The site on this WxL domain-containing protein posed a problem of matching two kinds of chemistry. Its strand edges offered backbone groups in need of hydrogen-bond partners, while the aromatic and aliphatic side chains beside them offered surface to be shielded from water.

Target sequence: MGLSTHYINGNSSGQQTNHIKVTSNNGYEINVRATTEYFSLNGNMTTLPVNTIMIATSLGDDLTGSGSAAPASLQINSAVPLSTSNTNIVSSGEGESARGFHVTYSIPASQTSNYLNKEPGTYTTNVIYTVVPQ

Starting design, a 65-residue minibinder: SSSIKIELDENGRLKIIINLQIIVEYSREEEEEDEDKDKEKEKPKITLKISPSEIEVVVKLKKSN

Modelled complex:
């Protein structure tokens, strides 16, 4: 009797603390996308979708050391799938100095079946973050 | 490849573009040596890594008009 929960229990990068650090004198947005719809393996496009990756974003530290609260206008889209379309993860109507954002990349349990029939190997794609000052 | 680029769109708005790589290492671990070579329960292992793990963007615009 196999224990499926054992196989799929820990598919996460772990939290990348202050993965993105922003200093801006203007309001800004942060968008994310993948460069390809499918992962590559050994230089070849595969059928493994990049949207098996979830991007979880949360408020990070005030890295100036002053401990200032984030602006009330700050909005975080806290969980989005990776895709080739730009997806907004952060929107702020005000600038900040040395604001961090924590990011975790994960493969949700609902997506792990996509991996069981794939060739073992090192799969890659690129992630593009776009910071747009307002 | 990892890169940071600065672009202007058709409306002259600034865009800072950061390129990172997601790496998924997928393997099927064998328990130990193959006493029986019984593969009824291969142990899939998926390791997810991001490179680089930190990016910093500094935007200092002199004007806001």
């Amino acid at each position: 009797m196999g224990l499926s929960t054992h196989y799929i229990n820990g598919n996460s990068s772990g939290q990348q603390t202050n993965h993105i650090k922003v200093t801006s004198n203007n309001g800004y947005e942060i968008n994310v996308r993948a460069t390809t719809e499918y992962f590559s393996l050994n230089g070849n496009m595969t059928t493994l979708p990049v949207n098996t990756i979830m991007i979880a974003t949360s408020l990070g530290d005030d890295l100036t050391g002053s401990g200032s609260a984030a602006p009330a206008s700050l909005q975080i889209n806290s969980a989005v799938p990776l895709s080739t379309s730009n997806t907004n993860i952060v929107s702020s109507g005000e600038g900040e100095s040395a604001r961090g954002f924590h990011v975790t990349y994960s493969i949700p349990a609902s997506q792990t079946s996509n991996y069981l029939n794939k060739e073992p190997g090192t799969y890659t794609t690129n992630v593009i973050y776009t910071v747009v000052p307002q | 490849s990892s890169s940071i680029k600065i672009e202007l769109d058709e409306n002259g708005r600034l865009k800072i573009i950061i390129n990172l790589q997601i790496i998924v290492e997928y393997s099927r671990e064998e328990e130990e040596e193959d006493e029986d070579k019984d593969k009824e329960k291969e142990k899939p292992k998926i390791t997810l890594k991001i490179s680089p793990s930190e990016i910093e963007v500094v935007v200092k615009l002199k004007k806001s008009n």

Every structure and every shift in binding described here came from a computational assessment of predicted interfaces, and none was measured. At the outset, binder strand 2 ran along target G121 to P133, strand 4 paired with target H19 to N25, and strand 3 lay against target residues including Y7, S13 and Y105. Each round altered the working design, the best one found up to then.

Round 1 combined N19M, V57T and L61R, and the binder bearing them was predicted to stick to the target worse than the starting design. Binder N19 had hydrogen-bonded to target N126, V57 had rested on target V131, and loop residue L61 had covered target N26 and P133. The variant gave no reliable pose. Removing a polar partner or making nonpolar contacts polar could each have hurt, and all three changes were dropped.

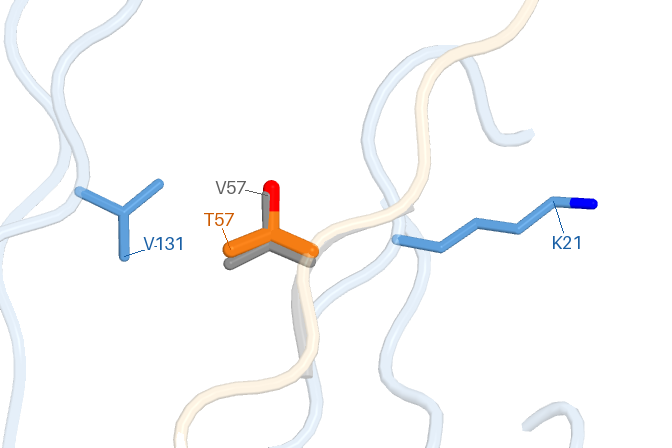
V57T beside target K21 and V131, with the old side chain gray, the new one orange and target residues blue. Here and below, any dashes link polar atoms that lie close in one sampled model; some don't hold up in repeat predictions, and the text doesn't count them.

In round 2, modelled affinity following L48I turned out higher. This strand 3 residue kept target S13, Y105, S106 and I107 as neighbours and exchanged target I53 for S12. The pose also shifted: binder L14 replaced I16 as the backbone partner of target V131, and binder L8 took over target P133. The gain may therefore have reflected the rearrangement as much as isoleucine's shape. L48I entered the working design.

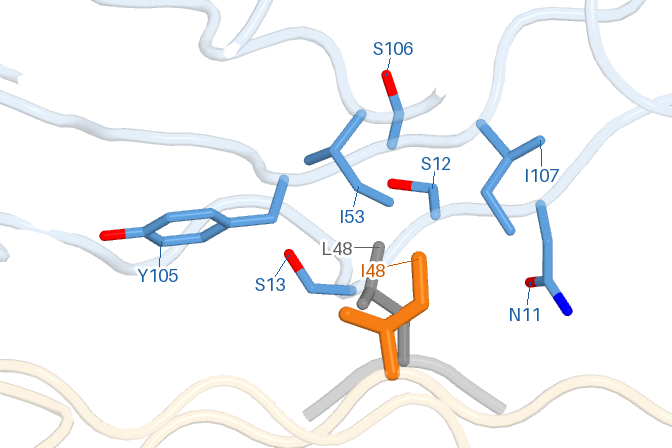
L48I among target S12, S13, I53, Y105, S106 and I107.

Round 3 made V58Y in strand 4, and computationally this binder bound unfavorably compared with the working design. Tyrosine lay against target T23, which valine had only grazed, but the pose moved and binder L14, K15 and I16 returned to their starting contacts. Fuller local contact apparently did not help the interface as a whole, and valine stayed.

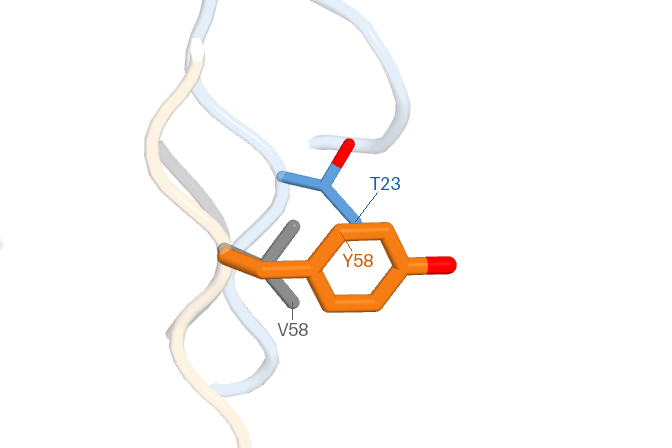
V58Y next to target T23.

Round 4 brought I22L, P44L and V57A, and the resulting binder was predicted to stick better than the working design. Binder I22 had touched target F39 and I53; L22 also reached target Y105, T125 and V127, and its backbone pairing moved from target Y123 to T125. Binder P44 had touched only target I8, whereas L44 added target H6 and L116 and formed backbone hydrogen bonds with target Y7 and N9. Proline lacks an amide hydrogen, so replacing it plausibly helped strand 3 pair. Binder A57 kept valine's contacts, and the shifted pose again paired binder I16 with target V131. All three changes were carried forward, their separate contributions unknown.

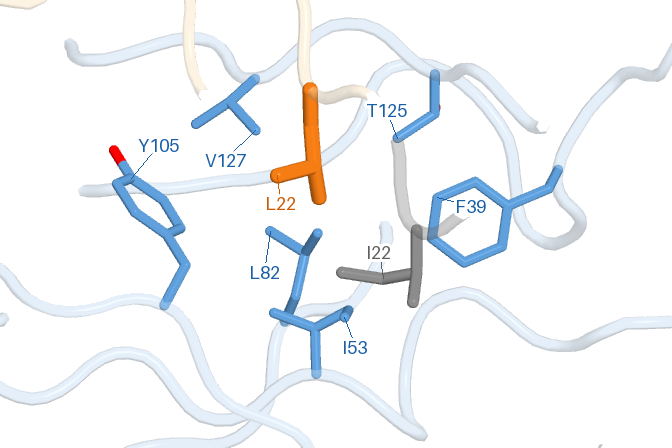
I22L among target F39, I53, Y105, T125 and V127, with the old binder laid onto the new pose.

In round 5, computed affinity following L22K, R28L and V59L turned out far lower, and the binder could not be placed with confidence. Lysine put a charge where binder L22 had occupied a largely hydrophobic pocket, a likely cost. However, leucine at 28 could not reproduce arginine's hydrogen bonds to the backbone of target L116 and K118, and V59L added bulk near target S24 and P133. The cause remained unresolved, and none was kept.

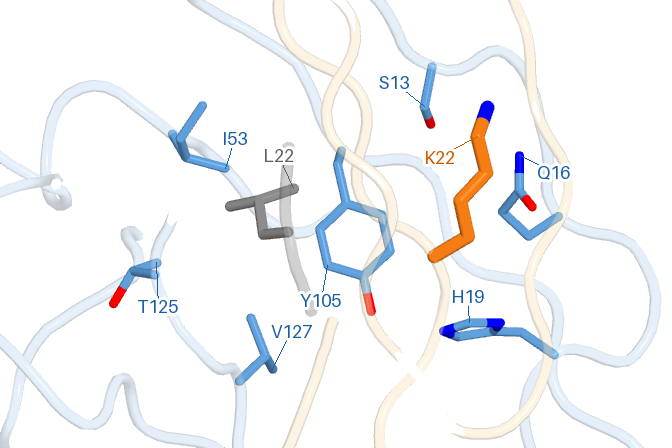
L22K near target I53, Y105, T125 and V127, with the variant laid onto the earlier design's pose.

Round 6 tested E54G alone, and in the calculation it bound very unfavorably compared with the working design. Binder E54, in the loop before strand 4, had formed a salt bridge with target K21. Glycine removed the charge and would also loosen the backbone, either of which might explain why no dependable pose emerged. Glutamate was retained.

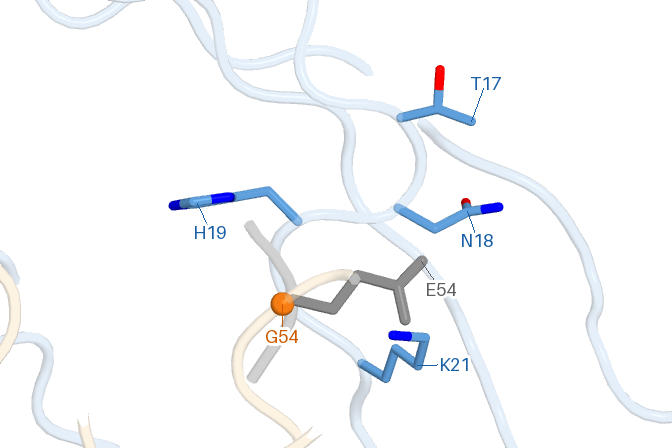
E54G near target T17, N18, H19 and K21.

The round 7 binder, bearing L61V, was expected to stick far worse than the working design. Valine preserved leucine's backbone hydrogen bond to target N25 and its contacts with target N26 and P133, although binder L14 lost its hold on P133. These small differences did not explain so large a drop. Leucine stayed.

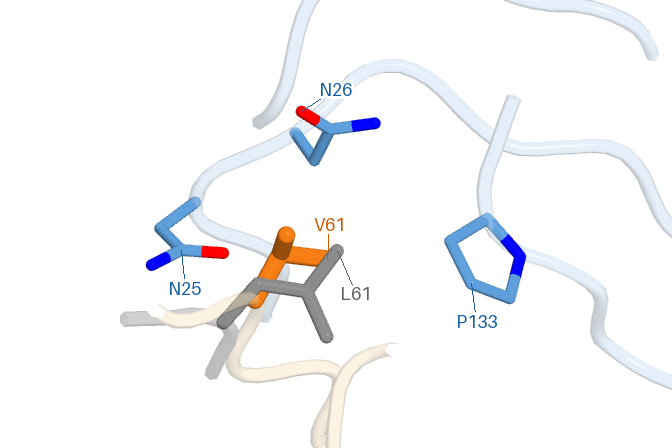
L61V beside target N25, N26 and P133.

In round 8, predicted affinity following V24I was essentially unchanged. Like valine, isoleucine at this strand 2 position leaned on target F39 and paired with the backbone of target Y123, suggesting room for an extra methyl group. Binder R28 lost its hydrogen bond to target L116 without evident net cost. The working design kept valine.

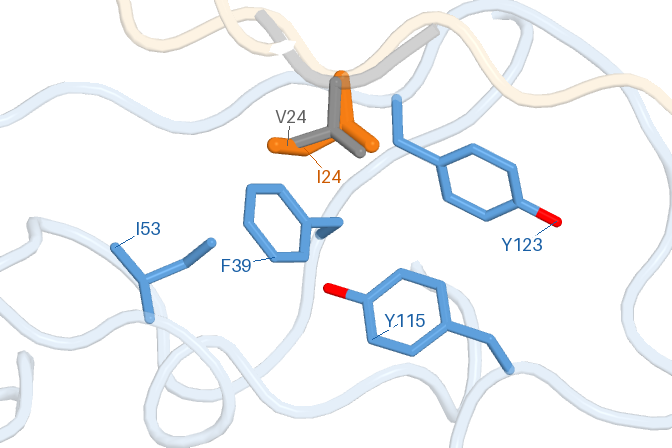
V24I among target F39, I53, Y115 and Y123.

Round 9 placed V24F at the same position, and computationally the binder bound much less favorably than the working design. No trustworthy pose replaced valine's contacts with target F39 and Y123. Since isoleucine had been tolerated, the likely difficulty was the ring's bulk, or the loss of the beta-branching that suits a strand. The change was discarded.

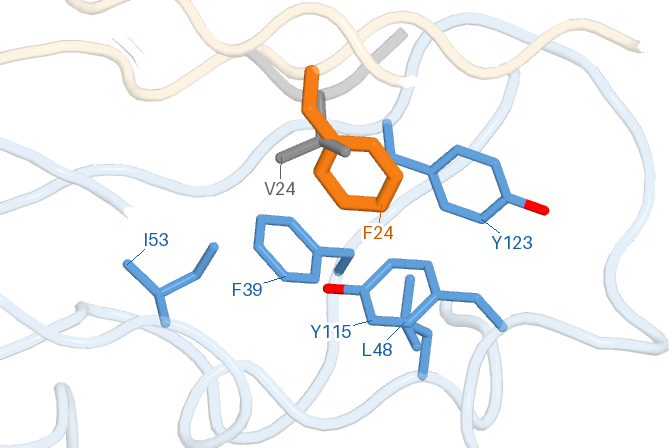
V24F among target residues F39, L48, I53, Y115 and Y123.

Round 10 introduced I16R, and this binder was predicted to hold the target far more weakly than the working design. Binder I16 had paired with the backbone of target V131, whereas arginine made no lasting target contact. Binder L14 and L44 also let go of target P133 and L116, respectively, and new contacts from binder I6 and Q21 evidently did not compensate. A long, charged side chain seemed ill suited to this nonpolar end of strand 2, and isoleucine remained.

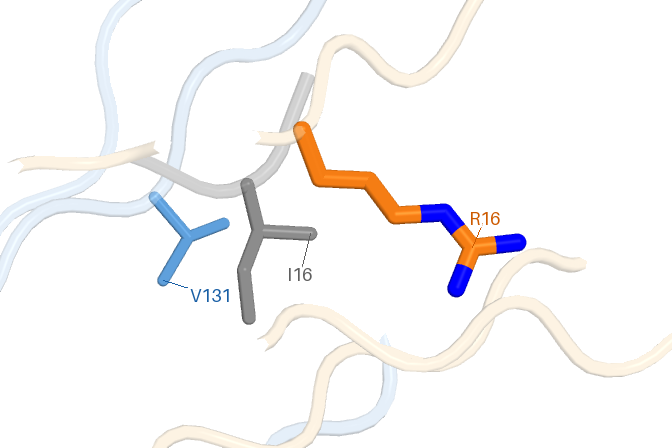
I16R next to target V131.

In round 11, modelled affinity following I18L came out higher. Leucine kept the backbone pairing with target Y129 and added side-chain contact with target I20 and Y129, both of which binder I55 gave up. Binder I17 also gained target T130, and binder K43 gained target N9. Moving the branch point one carbon outward probably let position 18 reach this hydrophobic patch. I18L joined the working design.

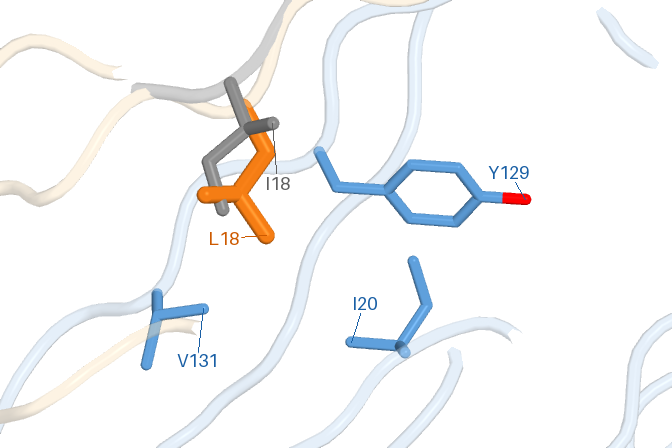
I18L with target I20, Y129 and V131.

Round 12 made L18T, and the computed binding compared very unfavorably with the working design. Threonine kept the strand pairing and added a hydrogen bond to the backbone of target Y129, but lost leucine's packing against target I20 and Y129. Binder I55 returned to that patch, while binder I17 and N19 lost contacts along target N126 to T130. The extra polar bond appeared a poor trade for nonpolar burial, so leucine stayed.

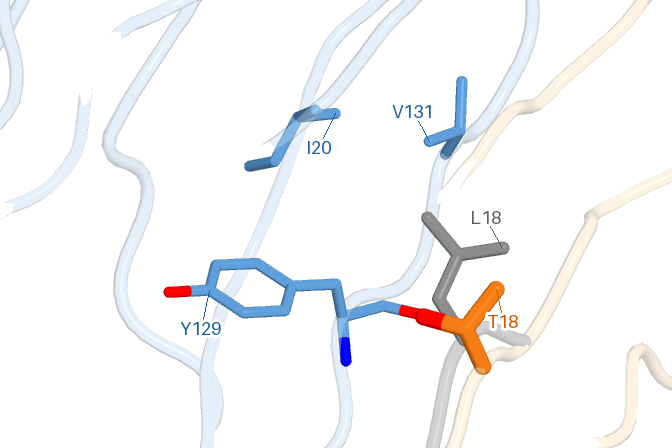
L18T with target I20, Y129 and V131.

The round 13 binder, bearing I23S, was predicted to stick about as well as the working design. Isoleucine had rested on target T124, while serine merely brushed target T122 to T124, and binder L61 slipped off target N26. Side chains alternate sides along a strand, so position 23 probably faced away from the pocket used by binder L22 and V24. The change was not adopted.

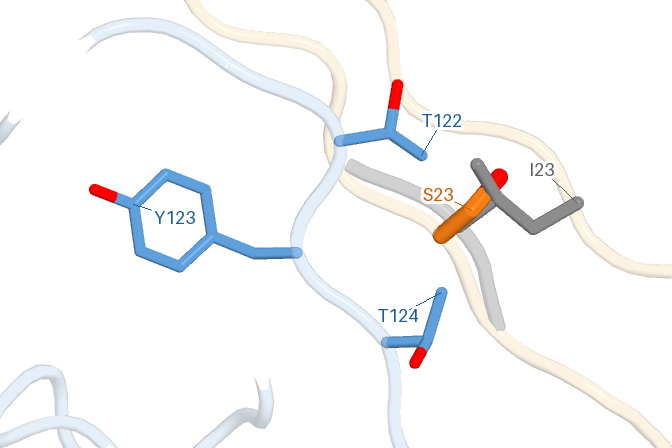
I23S alongside target T122, Y123 and T124.

In round 14, calculated affinity following E42S turned out about the same. Serine lost glutamate's hydrogen bond to target H6 but still touched that residue and kept the backbone pairing with target T5 and Y7. This part of strand 3 seemed to rely mainly on its backbone. The working design retained E42.

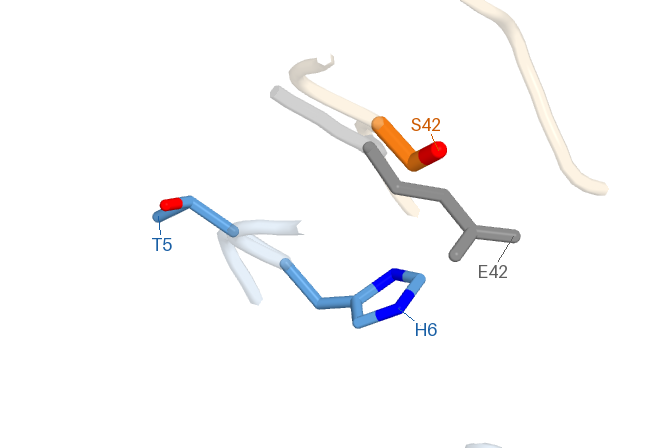
E42S beside target T5 and H6.

Round 15 combined I17P, R28K and L44V, and computationally the binder bound far less favorably than the working design, with no credible pose. Binder I17 had touched target T130, R28 had hydrogen-bonded to the backbone of target K118, and L44 had packed against target H6, I8 and L116. Proline within a paired strand was a natural suspect, but the shorter side chains at 28 and 44 could also have contributed. All three were set aside.

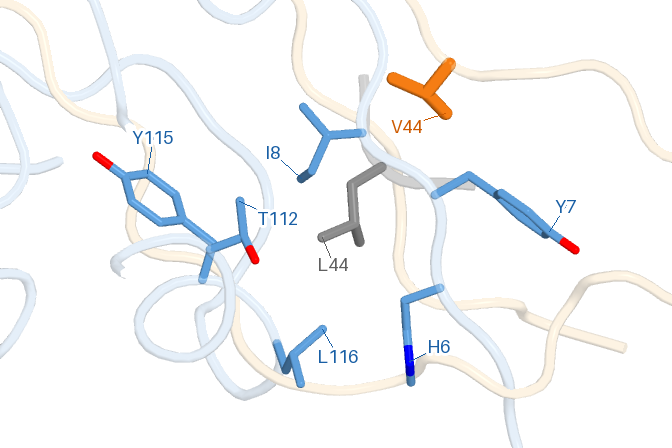
L44V near target H6, Y7, I8, Y115 and L116, with the variant laid onto the earlier design's pose.

Round 16 repeated E54G, now with L18 present, and the binder was again predicted to stick far worse than the working design. The glutamate that had bridged to target K21 was gone and the pose was uncertain, suggesting that better packing at position 18 could not make up for the altered loop. E54 stayed.

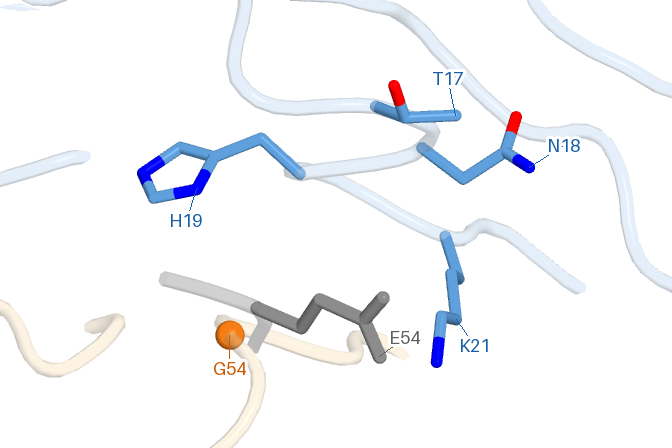
E54G with target T17, N18, H19 and K21.

The best design overall was the one from round 11. It carried I18L, I22L, P44L, L48I and V57A, had a confidently modelled interface, and was predicted to bind far better than the start.

Final sequence: SSSIKIELDENGRLKIILNLQLIVEYSREEEEEDEDKDKEKEKLKITIKISPSEIEAVVKLKKSN

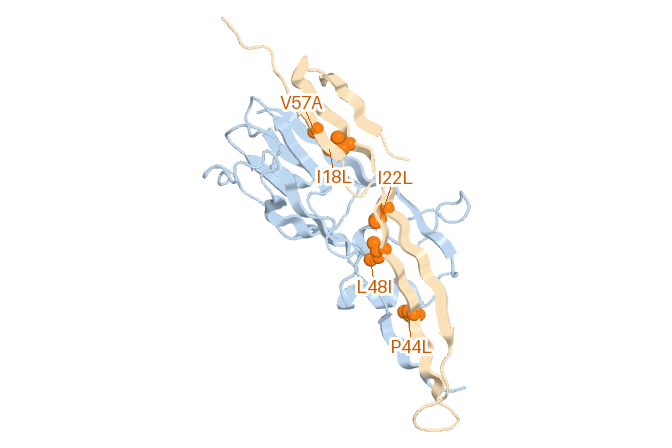
The whole final complex, with the target pale blue, the binder pale orange and side chains that differ from the start as orange spheres.

The predictions favored a binder that paired its backbone with the target's strand edges at T5 to N9, H19 to N25 and G121 to V131, and filled the adjoining surface with well-fitted aliphatic side chains. They preferred leucine at binder 18 against target I20 and Y129, isoleucine at 48 near target Y105, isoleucine over arginine at 16, and leucine over valine at 61 beside target P133. Binder 24 accepted valine or isoleucine against target F39. Leucines at binder 22 and 44 were favored as a set with alanine at 57, and glutamate at 54 was favored opposite target K21.

Binder positions 23 and 42 tolerated serine. The predictions argued against an aromatic ring at binder 24 or 58, threonine at 18 and glycine at 54, and, less certainly because those changes came in groups, against charge at 22 or proline within a pairing strand.